Minibinder variants against a Vulcanisaeta cyclophilin TM1367-like protein

The target was a cyclophilin TM1367-like domain-containing protein from Vulcanisaeta, possibly represented here by a single domain. Its binding site lay mostly on beta strands and neighbouring loops.

Target sequence: MQLSGDFRVMNVKGTDYKGIVRLEMSSESGVSLALEYPRDVIGVDIKQGDNVKVSISNEKDPNYASNWDVYMNGVVYYVGGNIIKISIGGLIMDVNNFKNDVKVGEKVYIGLKVLK

Starting minibinder, 71 residues: QNLPRFAIDKNGEINLEKYPQVTLKLTRDGEVVAFLFVRVGDTKEEVLEFAKVRAKEIKREIPEIEYEIEV

Modelled complex:
Amino acid sequence: MQLSGDFRVMNVKGTDYKGIVRLEMSSESGVSLALEYPRDVIGVDIKQGDNVKVSISNEKDPNYASNWDVYMNGVVYYVGGNIIKISIGGLIMDVNNFKNDVKVGEKVYIGLKVLK
Amino acid sequence: QNLPRFAIDKNGEINLEKYPQVTLKLTRDGEVVAFLFVRVGDTKEEVLEFAKVRAKEIKREIPEIEYEIEV
């Protein structure tokens, strides 16, 4: 899986889990992301209206500490017609309208960078 | 820079060997398709409860998946 682009945070919603918010982000390409984000634990605030650079890749970035504000790993557990679902330590990221070959069981690395 | 208590941190991979985890083993048609490592919660009991709820949600959403919780 190879996804990279700039996303705008459209919504930040609460969840049933303390310290975890749902980030809903859209790109101009029509790809959208919904991420269960453990804001309190990670300590990087991401707010509605922020622009966020997102990378999802099978390959780990050897410079991840300098390139990203948040860098995580996950496993693809579902591939449907218009949705891919990724588990990140049990938290879910939905990837909508992404048109690439993706297989269940793929290990992915997810980078987030808040753009200034 | 604080390390998160969850399996996910801002600096890369979590050392899962140091902390107990609950694993969801997902199968389809008798074959293993994924292992999901769950570390959401502050205690082992909370992690297990989260994993149980999440597994049921996954099964409802993807009926062809079977799961086994490995403690």

The site ran from target Val75, Tyr77 and Tyr78, across the Gly89–Gly90 loop, to Leu91 and Pro38. The binder's second strand lay alongside that loop, while its first helix reached target Tyr17, Glu36 and Lys85. All structures and binding outcomes here were computed, not measured. Each mutant was built from and compared with the baseline, the best design up to that point.

1. Phe6Tyr added a hydroxyl to a binder loop residue that rested on target Pro38. Applied to the starting design, the change was predicted to favor binding, and it entered the baseline. Tyr6 kept Pro38 and also reached target Val41 and Leu91, suggesting that the ring sat more fully against this nonpolar patch.

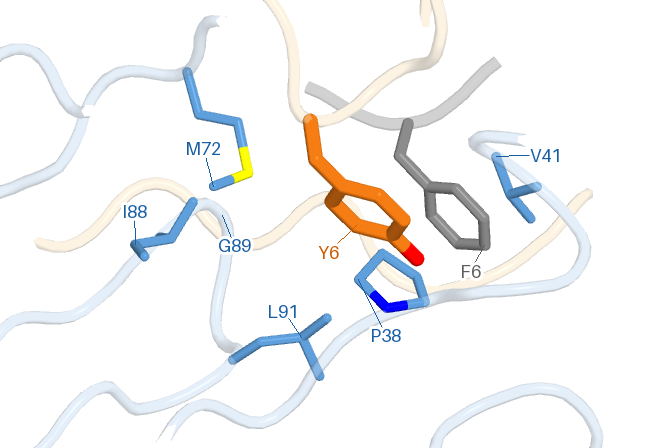
Phe6Tyr near target Pro38, Val41 and Leu91, with the old side chain in gray, the new one in orange and target residues in blue. Dashes in these pictures mark polar contacts in a single prediction; the text follows the consensus of the predictions, so the two can differ.

2. Ile62Lys put a charge at a binder loop position that lay against target Tyr77 and Tyr78. The mutant was modelled as a far weaker binder and was dropped. It could not be placed reliably on the target, perhaps because lysine covered the aromatic rings less well than a compact hydrophobic group.

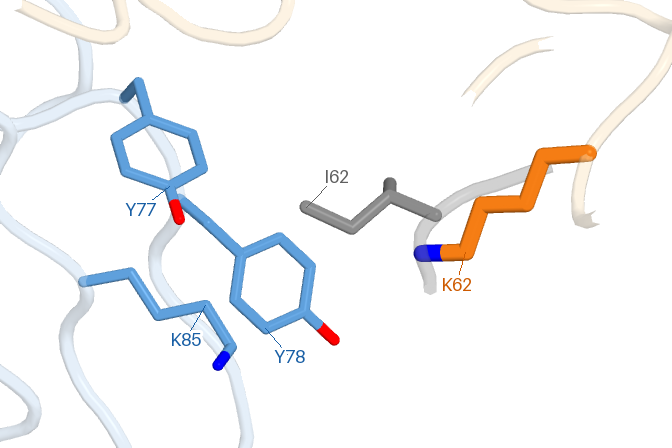
Ile62Lys overlaid on the earlier pose, beside target Tyr77, Tyr78 and Lys85.

3. Lys10Gly removed the side chain of a binder loop residue that made a backbone hydrogen bond to target Tyr64. In predicted binding, this was neither a gain nor a loss, and the baseline stood. Gly10 only grazed target Lys60, so the lysine had probably contributed little.

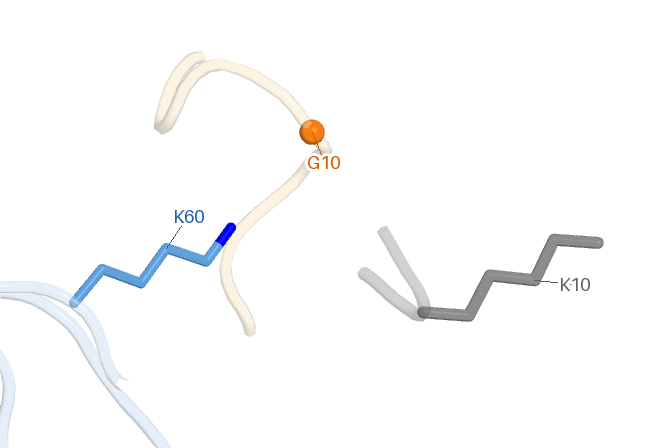
Lys10Gly beside target Lys60.

4. Val40Leu lengthened a binder loop side chain that touched target Leu91. Predicted binding suffered, and valine stayed. Leu40 met target Ile20 instead, which suggested that the longer side chain did not fit where valine had sat.

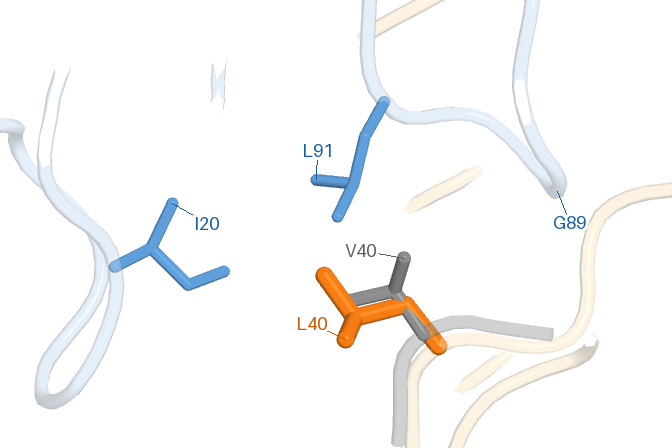
Val40Leu with target Ile20, Gly89 and Leu91.

5. Leu36Ile moved the branch point of a side chain on the binder's second strand that contacted target Val75, Tyr77 and Ser87. The change hurt modelled binding and was not kept. Ile36 retained Tyr77 and Ser87 but lost Val75, apparently a matter of shape, since the two side chains are similarly hydrophobic.

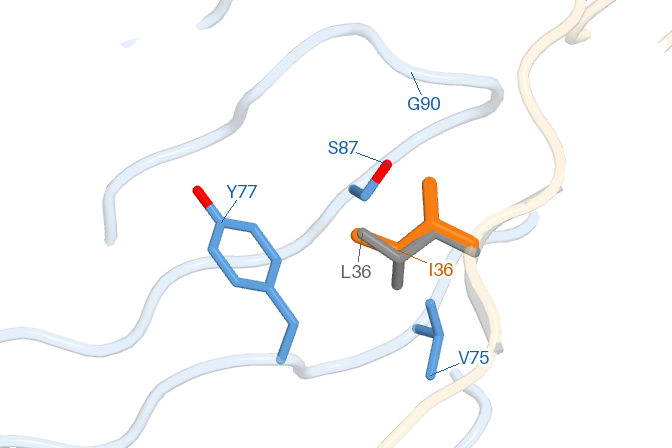
Leu36Ile with target Val75, Tyr77 and Ser87.

6. Tyr6Arg replaced the binder ring lying on target Pro38, Val41 and Leu91 with a flexible, charged side chain. The computed verdict was a severely impaired binder, so tyrosine remained. Arg6 found no lasting contact and the pose shifted, separating binder Ile8 from target Tyr109 and breaking binder Asp9's backbone hydrogen bond to target Tyr64. The ring had probably anchored this whole loop.

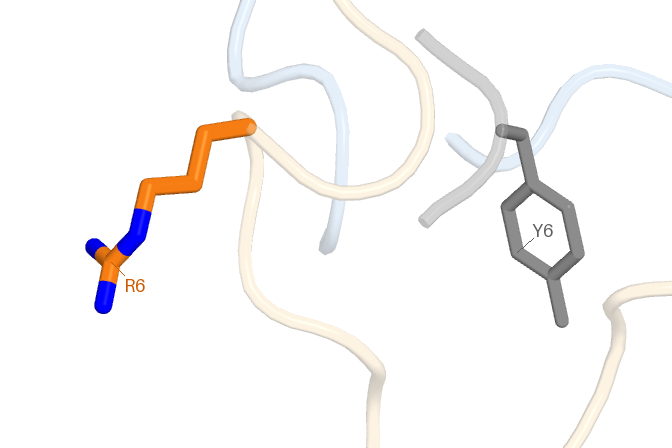
Tyr6Arg with the old binder overlaid on the new pose and no target residue near enough to draw.

7. Val38Ser placed a small polar group where the binder's second strand pressed against target Gly90. It was predicted to disfavor binding strongly and was discarded. No dependable pose emerged. Glycine leaves its backbone exposed, and valine may have provided nonpolar cover that serine could not.

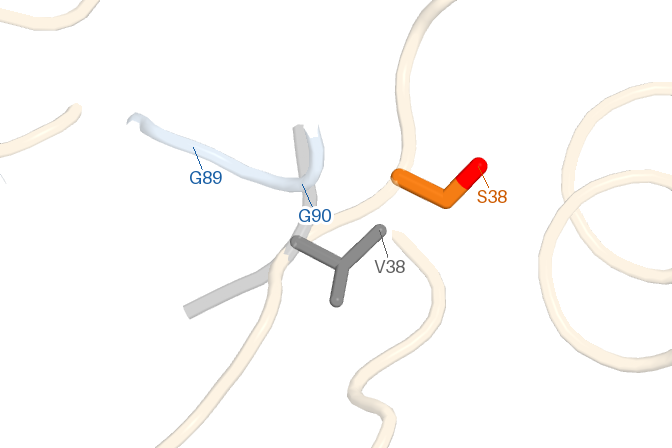
Val38Ser beside target Gly89 and Gly90.

8. Ile58Val shortened a binder helix residue that leaned on target Tyr77. The mutant was the weaker binder in the prediction, and isoleucine was retained. Val58 still touched Tyr77, so the contacts alone did not explain the loss, though the packing may have been looser.

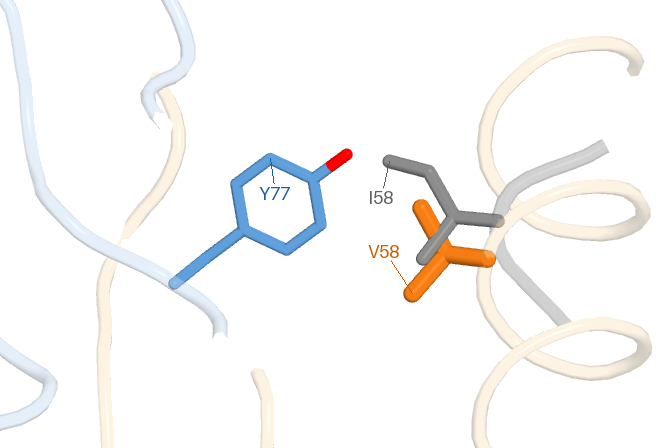
Ile58Val beside target Tyr77.

9. Phe50Leu removed a ring on the binder helix that contacted target Tyr17, Gly90 and Leu91. For expected binding, this was a step backward, and the baseline held. Leu50 kept Tyr17 and Gly90 but not Leu91. The binder also moved, losing its Ile8 contact with target Tyr109 and its Asp9 backbone hydrogen bond to target Tyr64. Leucine probably filled the ring's space incompletely.

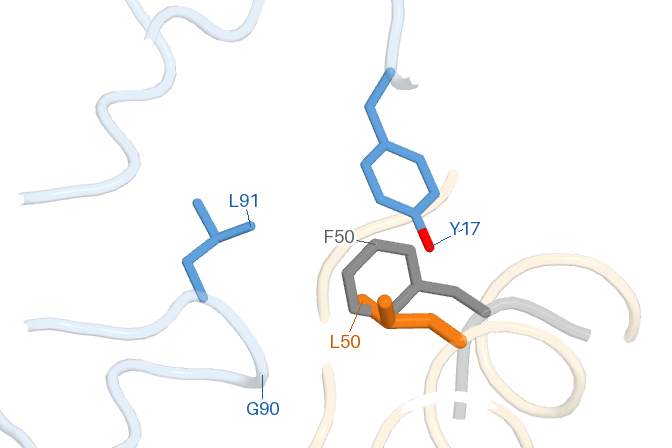
Phe50Leu with target Tyr17, Gly90 and Leu91.

10. Gly12Leu added a side chain at a binder loop position with a backbone hydrogen bond to target Tyr64. Predicted binding was essentially unaffected, and glycine stayed. Leu12 merely brushed target Asn73 and Tyr109. Binder Asp9 gained a salt bridge to target Lys60 while binder Ile8 left Tyr109, and these effects may have cancelled.

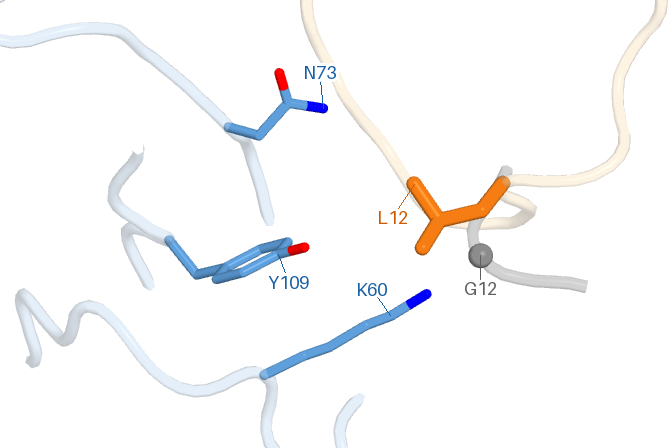
Gly12Leu with target Lys60, Asn73 and Tyr109.

11. Arg54Tyr replaced a binder helix residue that formed a salt bridge with target Glu36, hydrogen-bonded to the Gly90 backbone and lay against Ile92. The change badly hurt predicted binding and was rejected. The mutant's placement was uncertain, plausibly because tyrosine could reproduce neither arginine's charge nor its hydrogen-bonding geometry.

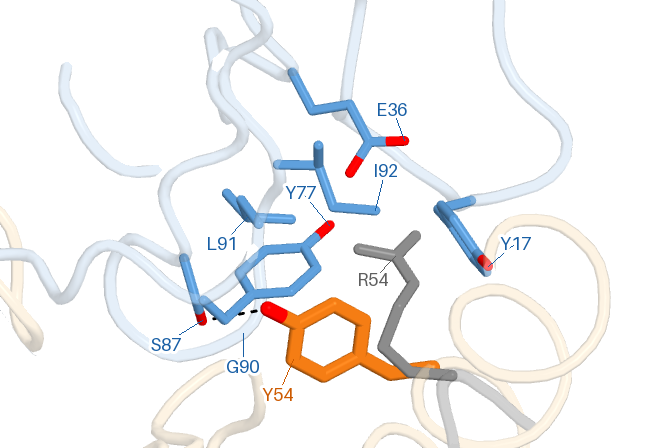
Arg54Tyr among target residues including Glu36, Gly90 and Ile92.

12. Ala34Met enlarged a residue on the binder's second strand that touched target Tyr77. The prediction was an impaired binder, so alanine remained. Met34 reached target Val75, Val76 and Val104 as well as Tyr77. The wider contact did not account for the result, though crowding was a possible cause.

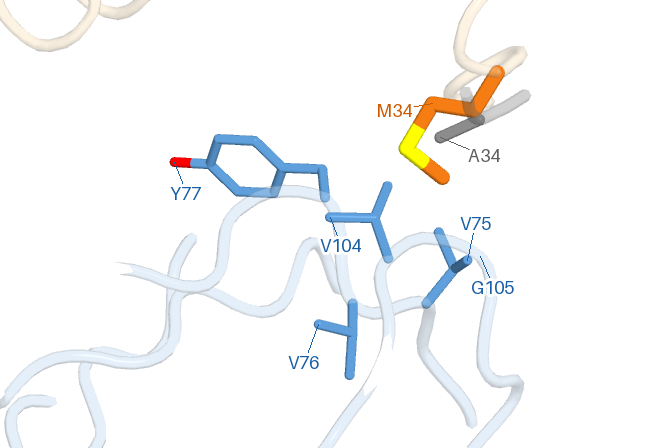
Ala34Met with target Val75, Val76, Tyr77 and Val104.

13. Phe50Met substituted a flexible chain for the binder ring resting on target Tyr17, Gly90 and Leu91. Applied to the baseline, it heavily disfavored modelled binding and was set aside. No trustworthy pose was found. Together with the leucine mutant, this suggested that hydrophobicity without the ring's shape was insufficient.

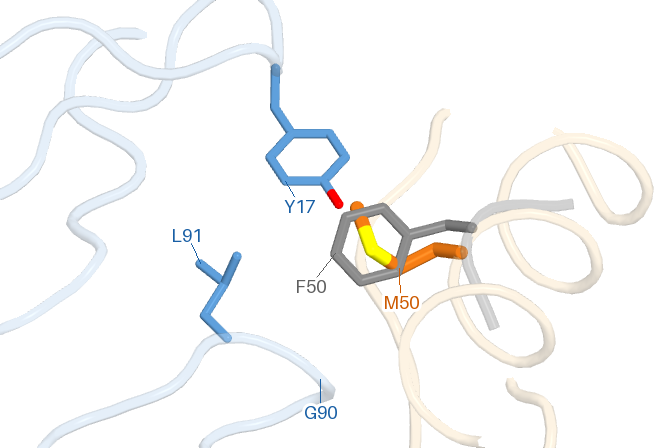
Phe50Met with target Tyr17, Gly90 and Leu91.

14. Pro4Ser exchanged a binder loop proline that touched target Ile42. The mutant was predicted to be the stronger binder and became the baseline. Ser4 lay against target Val41, while binder Tyr6 gained contact with target Gly89 and binder Ile8 with target Tyr64. Freeing the backbone may have let the loop settle more closely.

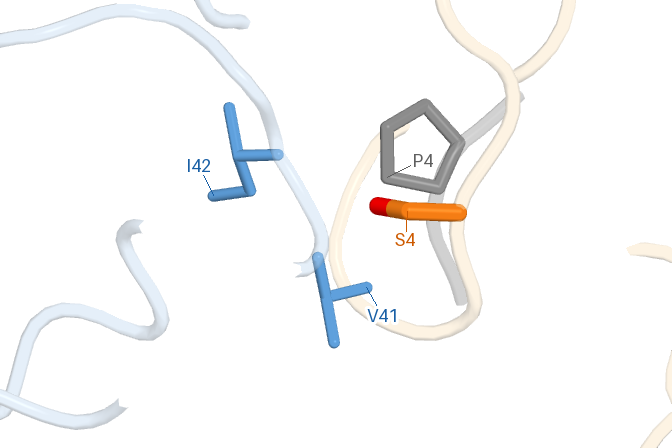
Pro4Ser beside target Val41 and Ile42.

15. Phe37Pro put proline into the binder's second strand, at a residue whose backbone hydrogen-bonded to that of target Gly90. In computed binding, this was an improvement, and it was carried forward. The bond persisted, as proline's carbonyl can still accept one. The unchanged contact left the gain unexplained, although proline may have held the backbone in a suitable shape.

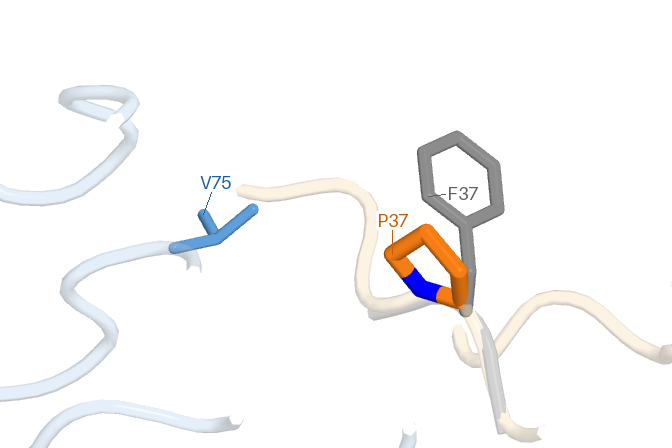
Phe37Pro beside target Val75.

16. Lys10Gly was made on the updated baseline, where the binder's lysine only skimmed target Tyr64. Modelled binding was about the same, and the change was not adopted. Gly10 made a backbone hydrogen bond to Tyr64. That bond had now both disappeared and appeared without a clear effect, so it probably mattered little.

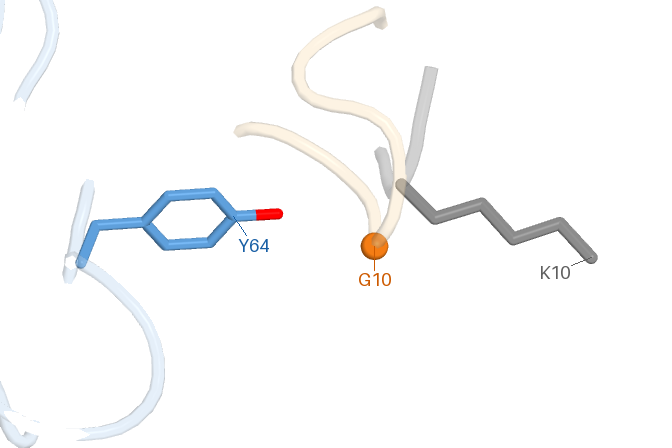
Lys10Gly beside target Tyr64.

17. Leu36Ile was also repeated, with the binder's leucine still against target Val75, Tyr77 and Ser87. It hurt predicted binding, and leucine stayed. Ile36 again lost Val75, and a new contact between binder Ala34 and target Tyr77 apparently did not compensate.

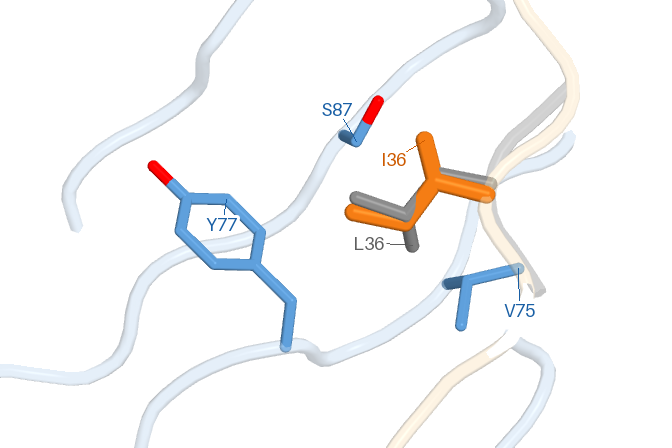
Leu36Ile beside target Val75, Tyr77 and Ser87.

18. Phe50Leu was applied to the same baseline, where the binder's ring touched target Tyr17 and Gly90. The computed verdict was a weaker binder, and the ring was kept. Leu50 preserved those contacts, and binder Val40 gained a backbone hydrogen bond with target Gly89, but binder Leu26 lost target Tyr77. As before, the smaller side chain seemed to alter how the binder sat elsewhere.

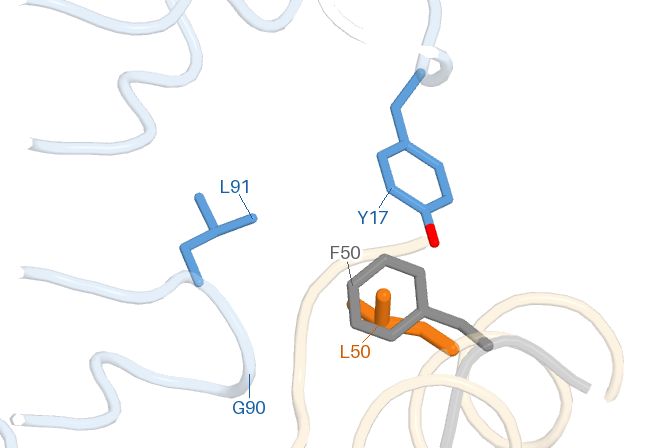
Phe50Leu near target Tyr17, Gly90 and Leu91.

19. Leu36Phe introduced a ring at the binder position facing target Val75, Tyr77 and Ser87. It was predicted to disfavor binding sharply and was dropped. Phe36 kept those neighbours and binder Ala34 gained Tyr77, but target Gly90 lost both its backbone hydrogen bond with binder Pro37 and its contact with binder Val38. The extra bulk probably levered the strand away.

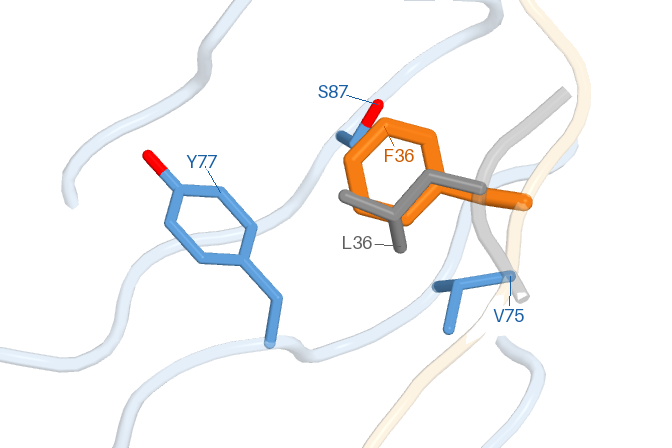
Leu36Phe with target Val75, Tyr77 and Ser87.

The best design combined Pro4Ser, Phe6Tyr and Phe37Pro. It was predicted to bind far better than the start, with a confidently modelled interface.

Final sequence: QNLSRYAIDKNGEINLEKYPQVTLKLTRDGEVVAFLPVRVGDTKEEVLEFAKVRAKEIKREIPEIEYEIEV

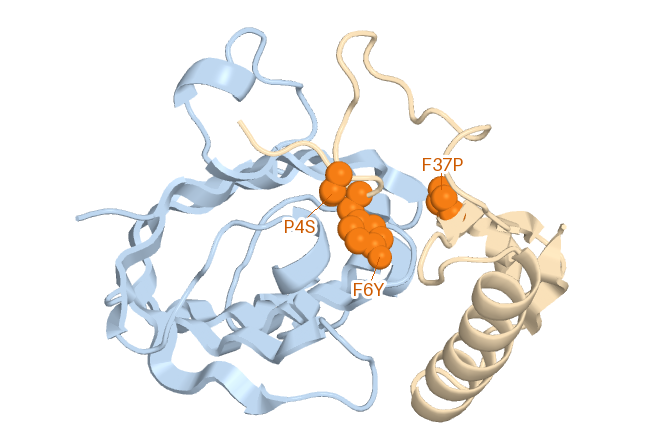
The final complex, with the target in pale blue, the binder in pale orange and the side chains changed from the start as orange spheres.

The predictions favored a binder that held closely to the target's Gly89–Gly90 loop, through backbone hydrogen bonds from positions 37 and 39 and a nonpolar valine at 38. Proline was preferred to phenylalanine at binder position 37. On the binder helix, they favored phenylalanine at 50 against target Tyr17 and Gly90, and arginine at 54 paired with target Glu36. Binder Glu61 formed a salt bridge with target Lys85 but was never varied.

Around target Tyr77, the predictions favored closely fitting aliphatic side chains on the binder: Ala34, Leu36, Ile58 and Ile62. Near target Pro38, Val41 and Leu91, they favored binder Tyr6 and Val40, with serine over proline at 4. The changes tried at binder positions 10 and 12 made little difference. The changes to avoid, according to the predictions, were charged or small polar groups on the nonpolar patches, loss of Arg54 or the Phe50 ring, trimming at 58, altered branching at 36, and extra bulk at 34, 36 or 40, even where it added contacts.